User: The target is Nodulation protein L: MDILERMRRGELIRLDDPEYPVIEELITRAFRITGELNAGYHDAAETRAVMSELTGELIDETTWIVPPFYTDFGRFTRFGRNAFMNCGCTFMDRGGITIGDGVLIGPGVKLITENHAEEPELRRHVYGRPIVIGRKAWIGAGATVLPGVTVGENAIVAAGAVVTGDVPANAIVGGVPARVIRNIRQ
The starting nanobody is: EVQLVESGGGVVQPGGSLRLSCAASGFLFSNQVMYWYRQAAGIERELIASIYKETIIAYVDSVKGRFTISRDNSENTMYLQMNSLRAEDTGLYYCASSVKSYSPRLKPKLYWGQGTLVTVSS

Structure prediction before any mutation:
Amino acid sequence: MDILERMRRGELIRLDDPEYPVIEELITRAFRITGELNAGYHDAAETRAVMSELTGELIDETTWIVPPFYTDFGRFTRFGRNAFMNCGCTFMDRGGITIGDGVLIGPGVKLITENHAEEPELRRHVYGRPIVIGRKAWIGAGATVLPGVTVGENAIVAAGAVVTGDVPANAIVGGVPARVIRNIRQ
Amino acid sequence: EVQLVESGGGVVQPGGSLRLSCAASGFLFSNQVMYWYRQAAGIERELIASIYKETIIAYVDSVKGRFTISRDNSENTMYLQMNSLRAEDTGLYYCASSVKSYSPRLKPKLYWGQGTLVTVSS
Repeated sequence: MDILERMRRGELIRLDDPEYPVIEELITRAFRITGELNAGYHDAAETRAVMSELTGELIDETTWIVPPFYTDFGRFTRFGRNAFMNCGCTFMDRGGITIGDGVLIGPGVKLITENHAEEPELRRHVYGRPIVIGRKAWIGAGATVLPGVTVGENAIVAAGAVVTGDVPANAIVGGVPARVIRNIRQ
Repeated sequence: EVQLVESGGGVVQPGGSLRLSCAASGFLFSNQVMYWYRQAAGIERELIASIYKETIIAYVDSVKGRFTISRDNSENTMYLQMNSLRAEDTGLYYCASSVKSYSPRLKPKLYWGQGTLVTVSS
């Protein structure tokens, strides 16, 4: 089982792994591609082309992403149809990020799937837990979503929230840590 | 006037190869994102490959490793090399080029070719 498959499964990836240079090369690739993306102006089609190379999968023509965008990997991110992501977002995606259809992502949002080990003697090693943003969810400006979180369908994460656990479908959450405020109107 | 003309379609056995061409005129070819789409009967067109600046390339998962997109800016021509063809690859293949857009929430306007038919039959 190769290191990428182990990483995708959420295994703790050691910095002294003999295959770790594979990870370093892909991180460097992500920095090169985001450097291109974030330099100068790109229109929607150009941005999608660069983002599609970064993720390794074609992004649907109905989905639009506003640079700048930041990641240390990109390969484990998937965007659905009719999504929109505003500028200044960071996806640390070694644990996997799925953006559902019709999702709106405000500026400066952070989706962080990566953890360091809790044990001090293992601290430098990394594992991931996936983030799933359900269809038609809206992630408010500057919100942070932590590893392993599922944000349910139609949910709203208020601006600046820190989401530490799953968000129910149709809920509005806010605060640090985020708590349910109410349900959306239907 | 923008024109995109596909060619190279035909009938091929499973496992075979075809090379599609898209001849472009009426715009500055080297500066545009170029696309291949396909449409099987009864299904909406599917974007399958994109190319920007000769080296910024992406594919849909179902064709990765089997299809190769390329362009020759001196000939104003884009290509799709299709290898290891399967029955599900049967369809009408279109080339397309983007129109610059500052309206991110609207579906982009594309210039389309007429399509070239690829049939993979056992």
Where do they meet?

Model: Mostly along an acidic stretch of helices and loops, target Glu36 to Trp64. Binder Val33, Tyr52 and Ile56 surround target Ala49, while binder Lys53, Lys100 and Lys107 pair with acidic side chains. All structures and binding changes here are computed, not measured. Each candidate is built on and compared with the reference, the best design so far.

User: True or false: Y59W+P108L would cost the binder some binding.

Model: True, the predicted loss is large. Binder Tyr59 in CDR2 skims target residues 56 to 58, and Pro108 in CDR3 rests against target Glu61. The candidate has no reliable pose, so neither larger side chain can be singled out.

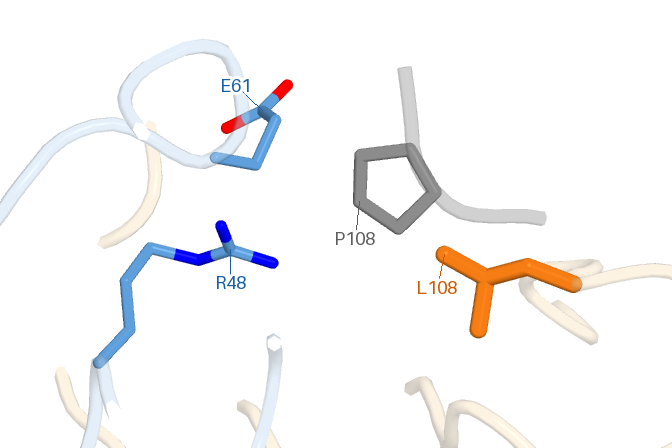
P108L overlaid on the reference pose near target Arg48 and Glu61, with the old side chain gray, the new one orange and target residues blue. Throughout, dashed lines are the polar contacts of just the one model drawn; the description keeps to bonds found in a majority of the models.

User: I'm worried Y59K+Y102W might wreck binding. Should I be?

Model: Yes, binding is predicted to worsen sharply. Binder position 59 gains a charge, and a bigger ring replaces Tyr102, which lies against target Tyr41. The new contacts are too uncertain to read.

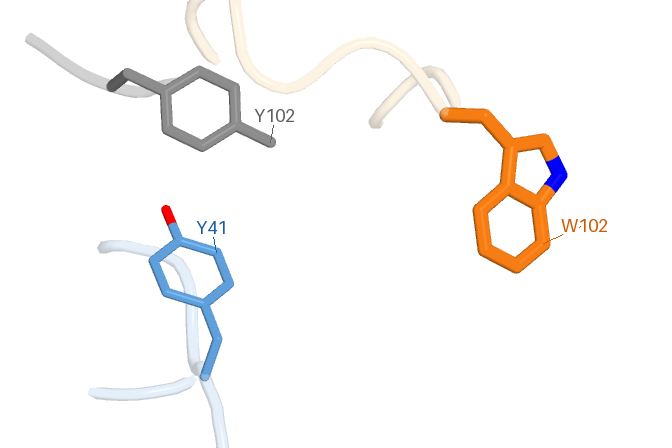
Y102W overlaid on the reference pose beside target Tyr41.

User: Could Y59A+Y102W weaken the interaction?

Model: Yes, it is expected to, and the pose is again uncertain. With the same Trp102, the drop is smaller, suggesting that binder position 59 tolerates alanine better than lysine.

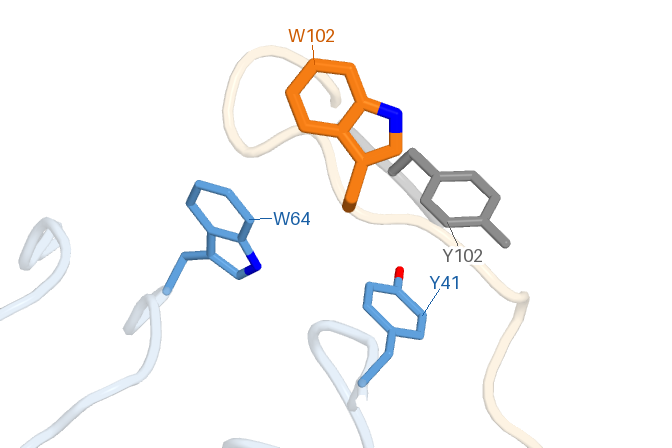
Y102W with target Tyr41 and Trp64.

User: Hypothetically, would Y59N+P104R make binding worse or better?

Model: Far worse, in the prediction. Binder Pro104 nestles against target Trp64 and Phe84. A long, charged arginine may suit that aromatic patch poorly, but no clear pose emerges, and Tyr59 changes too.

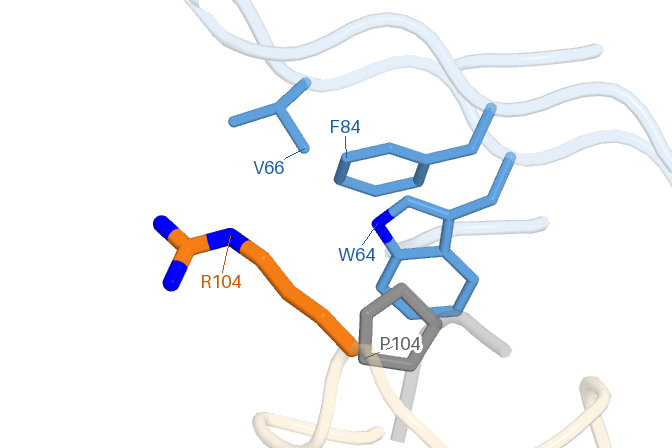
P104R with target Trp64, Val66 and Phe84.

User: True or false: V33T+K53S would cost some binding.

Model: True, much of the predicted binding is lost. Binder Val33 in CDR1 sits against target Ala45, Glu46 and Ala49, and binder Lys53 forms a salt bridge with target Glu36. Adding polarity to the first contact or removing charge from the second could hurt, though there is no dependable pose to check.

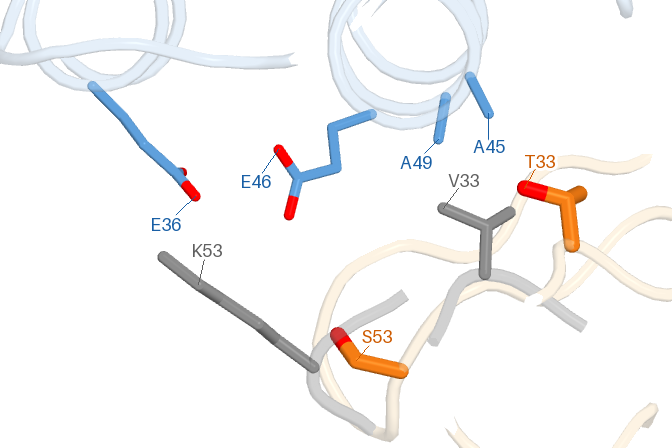
V33T+K53S with target Glu36, Ala45, Glu46 and Ala49.

User: Should I worry about Y59L+S101V?

Model: Yes, computed binding falls steeply. Binder Ser101 only brushes target Tyr41, Asp43 and Ala44, and binder Tyr59 is similarly peripheral. The candidate cannot be placed reliably, and these light contacts don't explain why.

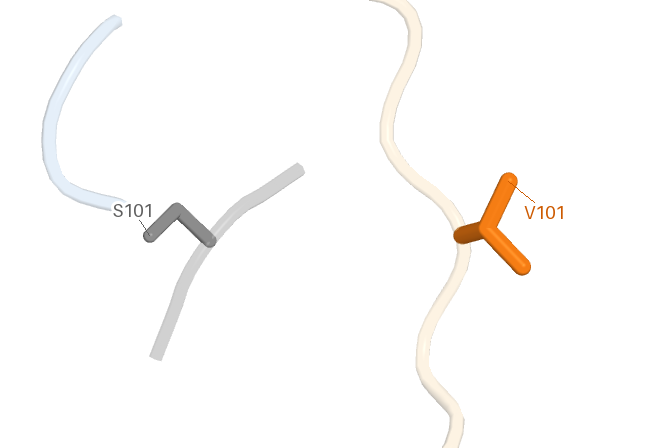
S101V overlaid on the reference pose, with no target residue close enough to draw.

User: Could Y52H+P104F weaken the interaction?

Model: Unlikely; predicted binding stays similar. Binder Tyr52 touches target His42, Glu46, Ala49 and Val50, whereas histidine keeps only Glu46. Binder Phe104 holds target Trp64 but loses Phe84. The contacts don't explain why this is tolerated. The start remains the reference.

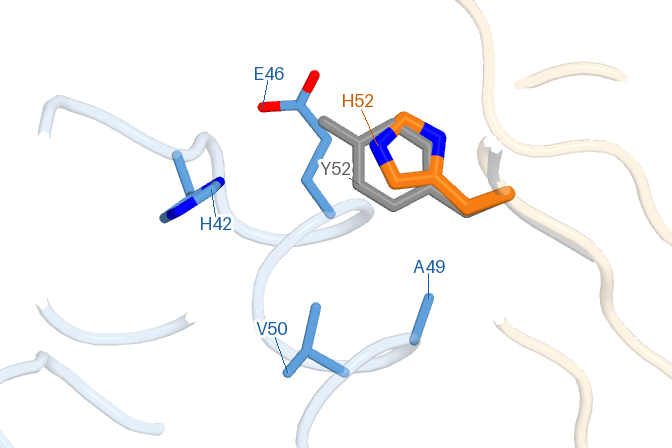
Y52H with target His42, Glu46, Ala49 and Val50.

User: Would Y52F+L106P make binding worse or better?

Model: Better, as modelled, so this becomes the reference. Binder Phe52 gives up the hydrogen bond to target Glu46 but keeps all four packing partners. Binder Leu106 has no steady contact, while Pro106 meets target Trp64 and makes a backbone hydrogen bond to target Arg48. Proline may also stiffen CDR3, though either edit could supply the gain.

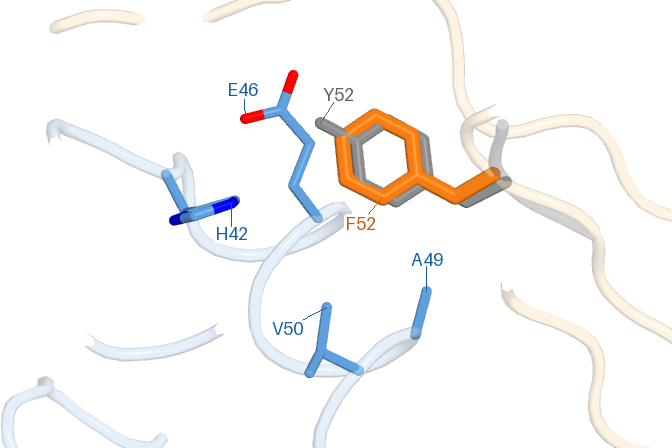
Y52F with target His42, Glu46, Ala49 and Val50.

User: True or false: L28T+L110K would cost some binding.

Model: False; it gains predicted binding, and both edits carry forward. Neither binder leucine holds the target steadily, nor does Thr28, but Lys110 forms a salt bridge with target Glu61. That plausibly outweighs losses elsewhere: binder Lys100's packing against target Tyr41 and Glu46, and binder Ser101's backbone hydrogen bond to that tyrosine.

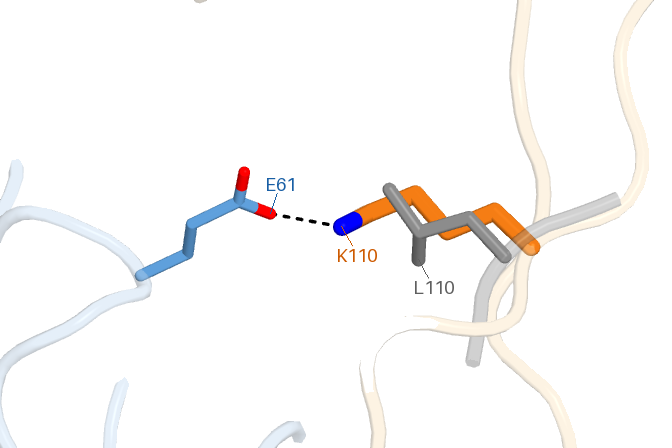
L110K with target Glu61.

User: I'm worried V33Y+I56N+P104E might wreck binding. Should I be?

Model: Yes, a large loss is predicted. In the reference, binder Ile56 covers target Glu36, Ala49, Val50 and Glu53, and binder Pro104 holds target Trp64 through packing and a backbone hydrogen bond. Polar replacements may spoil that packing, and binder Tyr33 may crowd the target helix, but the pose is unresolved.

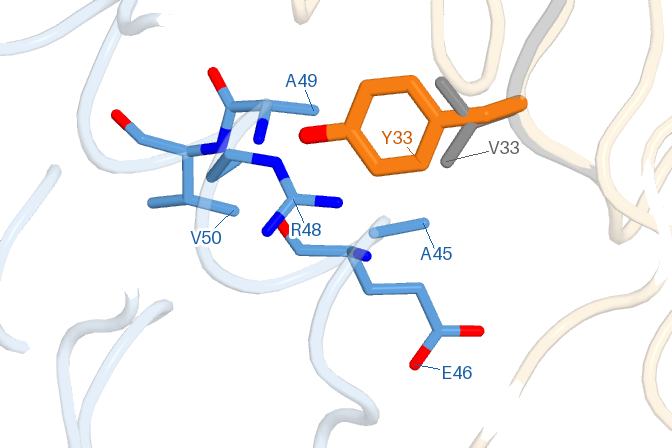
V33Y overlaid on the reference pose near target Ala45, Glu46, Arg48, Ala49 and Val50.

User: Could S50T+T55E+S101F weaken the interaction?

Model: Yes, the modelled interaction is weaker. Binder position 101 loses its backbone hydrogen bond to target Asp43, and binder position 55, still grazing target Glu53, now carries a like charge. These may outweigh binder Thr50's closer packing on target Leu58 and a salt bridge gained between binder Lys100 and target Asp43.

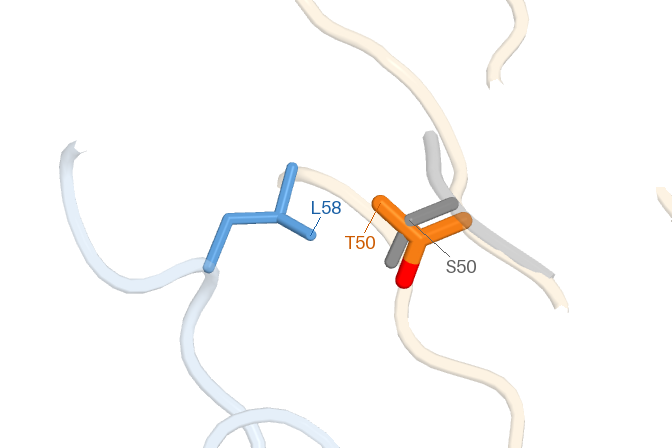
S50T with target Leu58.

User: Hypothetically, would V33Y+I56P make binding worse or better?

Model: Much worse, by prediction, with no trustworthy pose. Binder Val33 and Ile56 both flank target Ala49. Tyrosine may be too bulky there, and proline may distort CDR2.

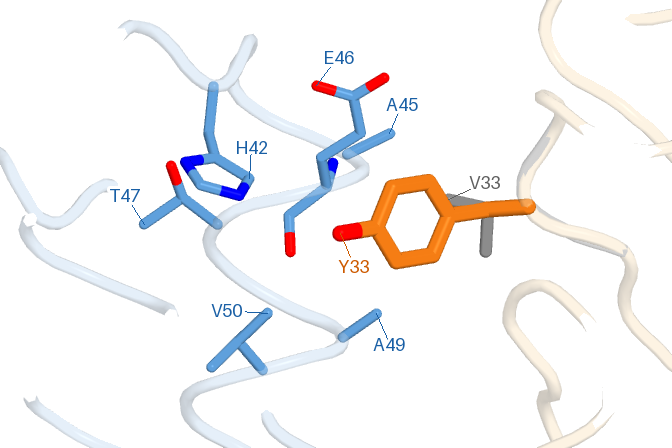
V33Y overlaid on the reference pose near target His42, Ala45, Glu46, Ala49 and Val50.

User: True or false: F52L+Y102S+R105S would cost some binding.

Model: True, computed binding drops. Binder Leu52 keeps target Glu46 and Ala49 but loses His42 and Val50. Binder positions 101 and 102 lose backbone hydrogen bonds to target Asp43 and Tyr41, and binder position 105 leaves target Trp64, merely grazing Ala44. The smaller side chains seem to thin the interface, although binder Lys100 gains a salt bridge to target Asp43.

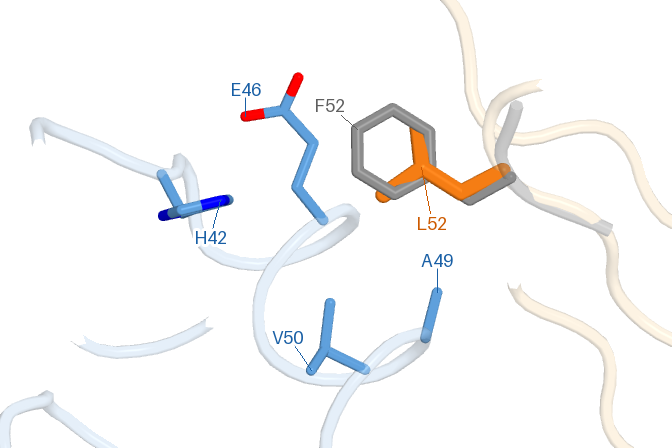
F52L with target His42, Glu46, Ala49 and Val50.

User: Should I worry that I56V+K107P+P108D might wreck binding?

Model: No, it is predicted to enhance it, making this the reference. Binder Lys107 and Pro108 have no steady contact by this stage. Asp108 now forms a salt bridge with target Arg48, a plausible but unisolated source of the gain, while binder Pro107 skims target Glu61. Binder Val56 keeps target Ala49, Val50 and Glu53 but drops Glu36, and binder Ser101 loses its bond to target Asp43.

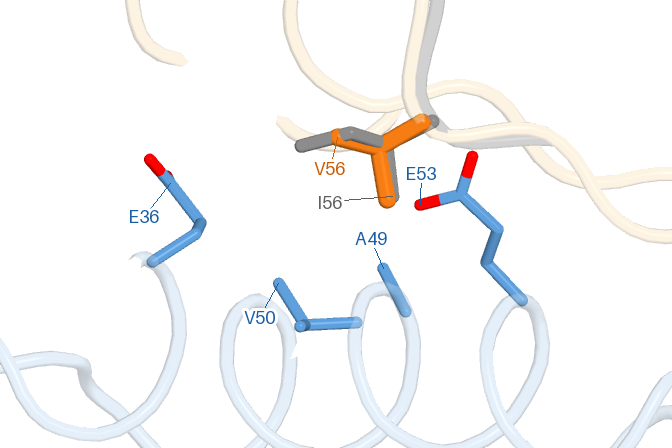
I56V with target Glu36, Ala49, Val50 and Glu53.

User: Could V33N+D108Y weaken the interaction?

Model: Yes, it is expected to weaken greatly. Binder Tyr108 lacks the charge that pairs with target Arg48, and binder Asn33 puts a polar group where valine meets the target alanines. Without a credible pose, both explanations remain inferences.

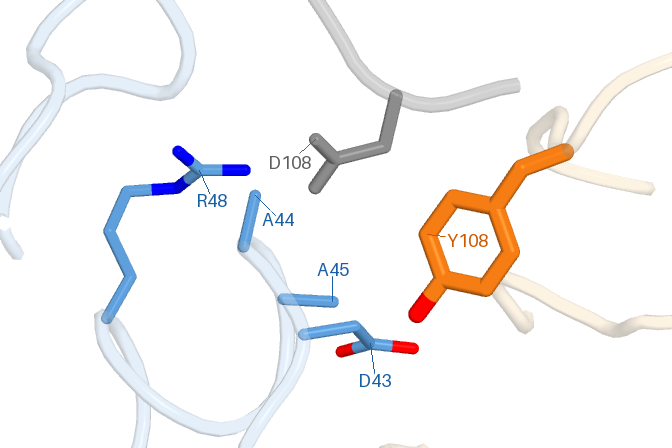
D108Y overlaid on the reference pose near target Asp43, Ala44, Ala45 and Arg48.

User: Which candidate ranks highest overall?

Model: The one carrying L28T+Y52F+I56V+L106P+K107P+P108D+L110K, predicted to bind far better than the start: EVQLVESGGGVVQPGGSLRLSCAASGFTFSNQVMYWYRQAAGIERELIASIFKETVIAYVDSVKGRFTISRDNSENTMYLQMNSLRAEDTGLYYCASSVKSYSPRPPDKKYWGQGTLVTVSS

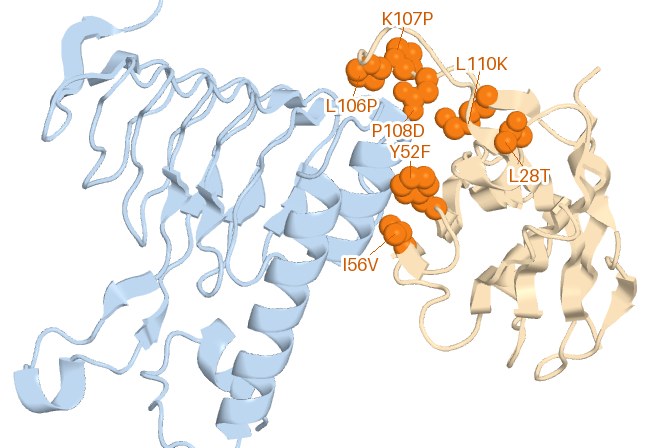
The final complex, with the target pale blue, the binder pale orange and side chains that differ from the start as orange spheres.

User: What does this target want from a binder?

Model: The predictions favor a nonpolar center around target Ala49, with compact Val33, aromatic Phe52 and branched Val56 on the binder. Binder Leu47 and Ala58 cover target Leu58, while binder Pro104, Arg105 and Pro106 gather around target Trp64.

They also favor matched charges around that center: binder Lys53 with target Glu36, Lys100 with target Asp43 and Glu46, Lys110 with target Glu61, and Asp108 with target Arg48.

They disfavor candidates with polar or bulky residues at binder position 33, asparagine or proline at 56, lost charges at 53 or 108, or replacements for Tyr59 or Tyr102. Since every edit comes with others, these preferences are firmer for combinations than for any single position.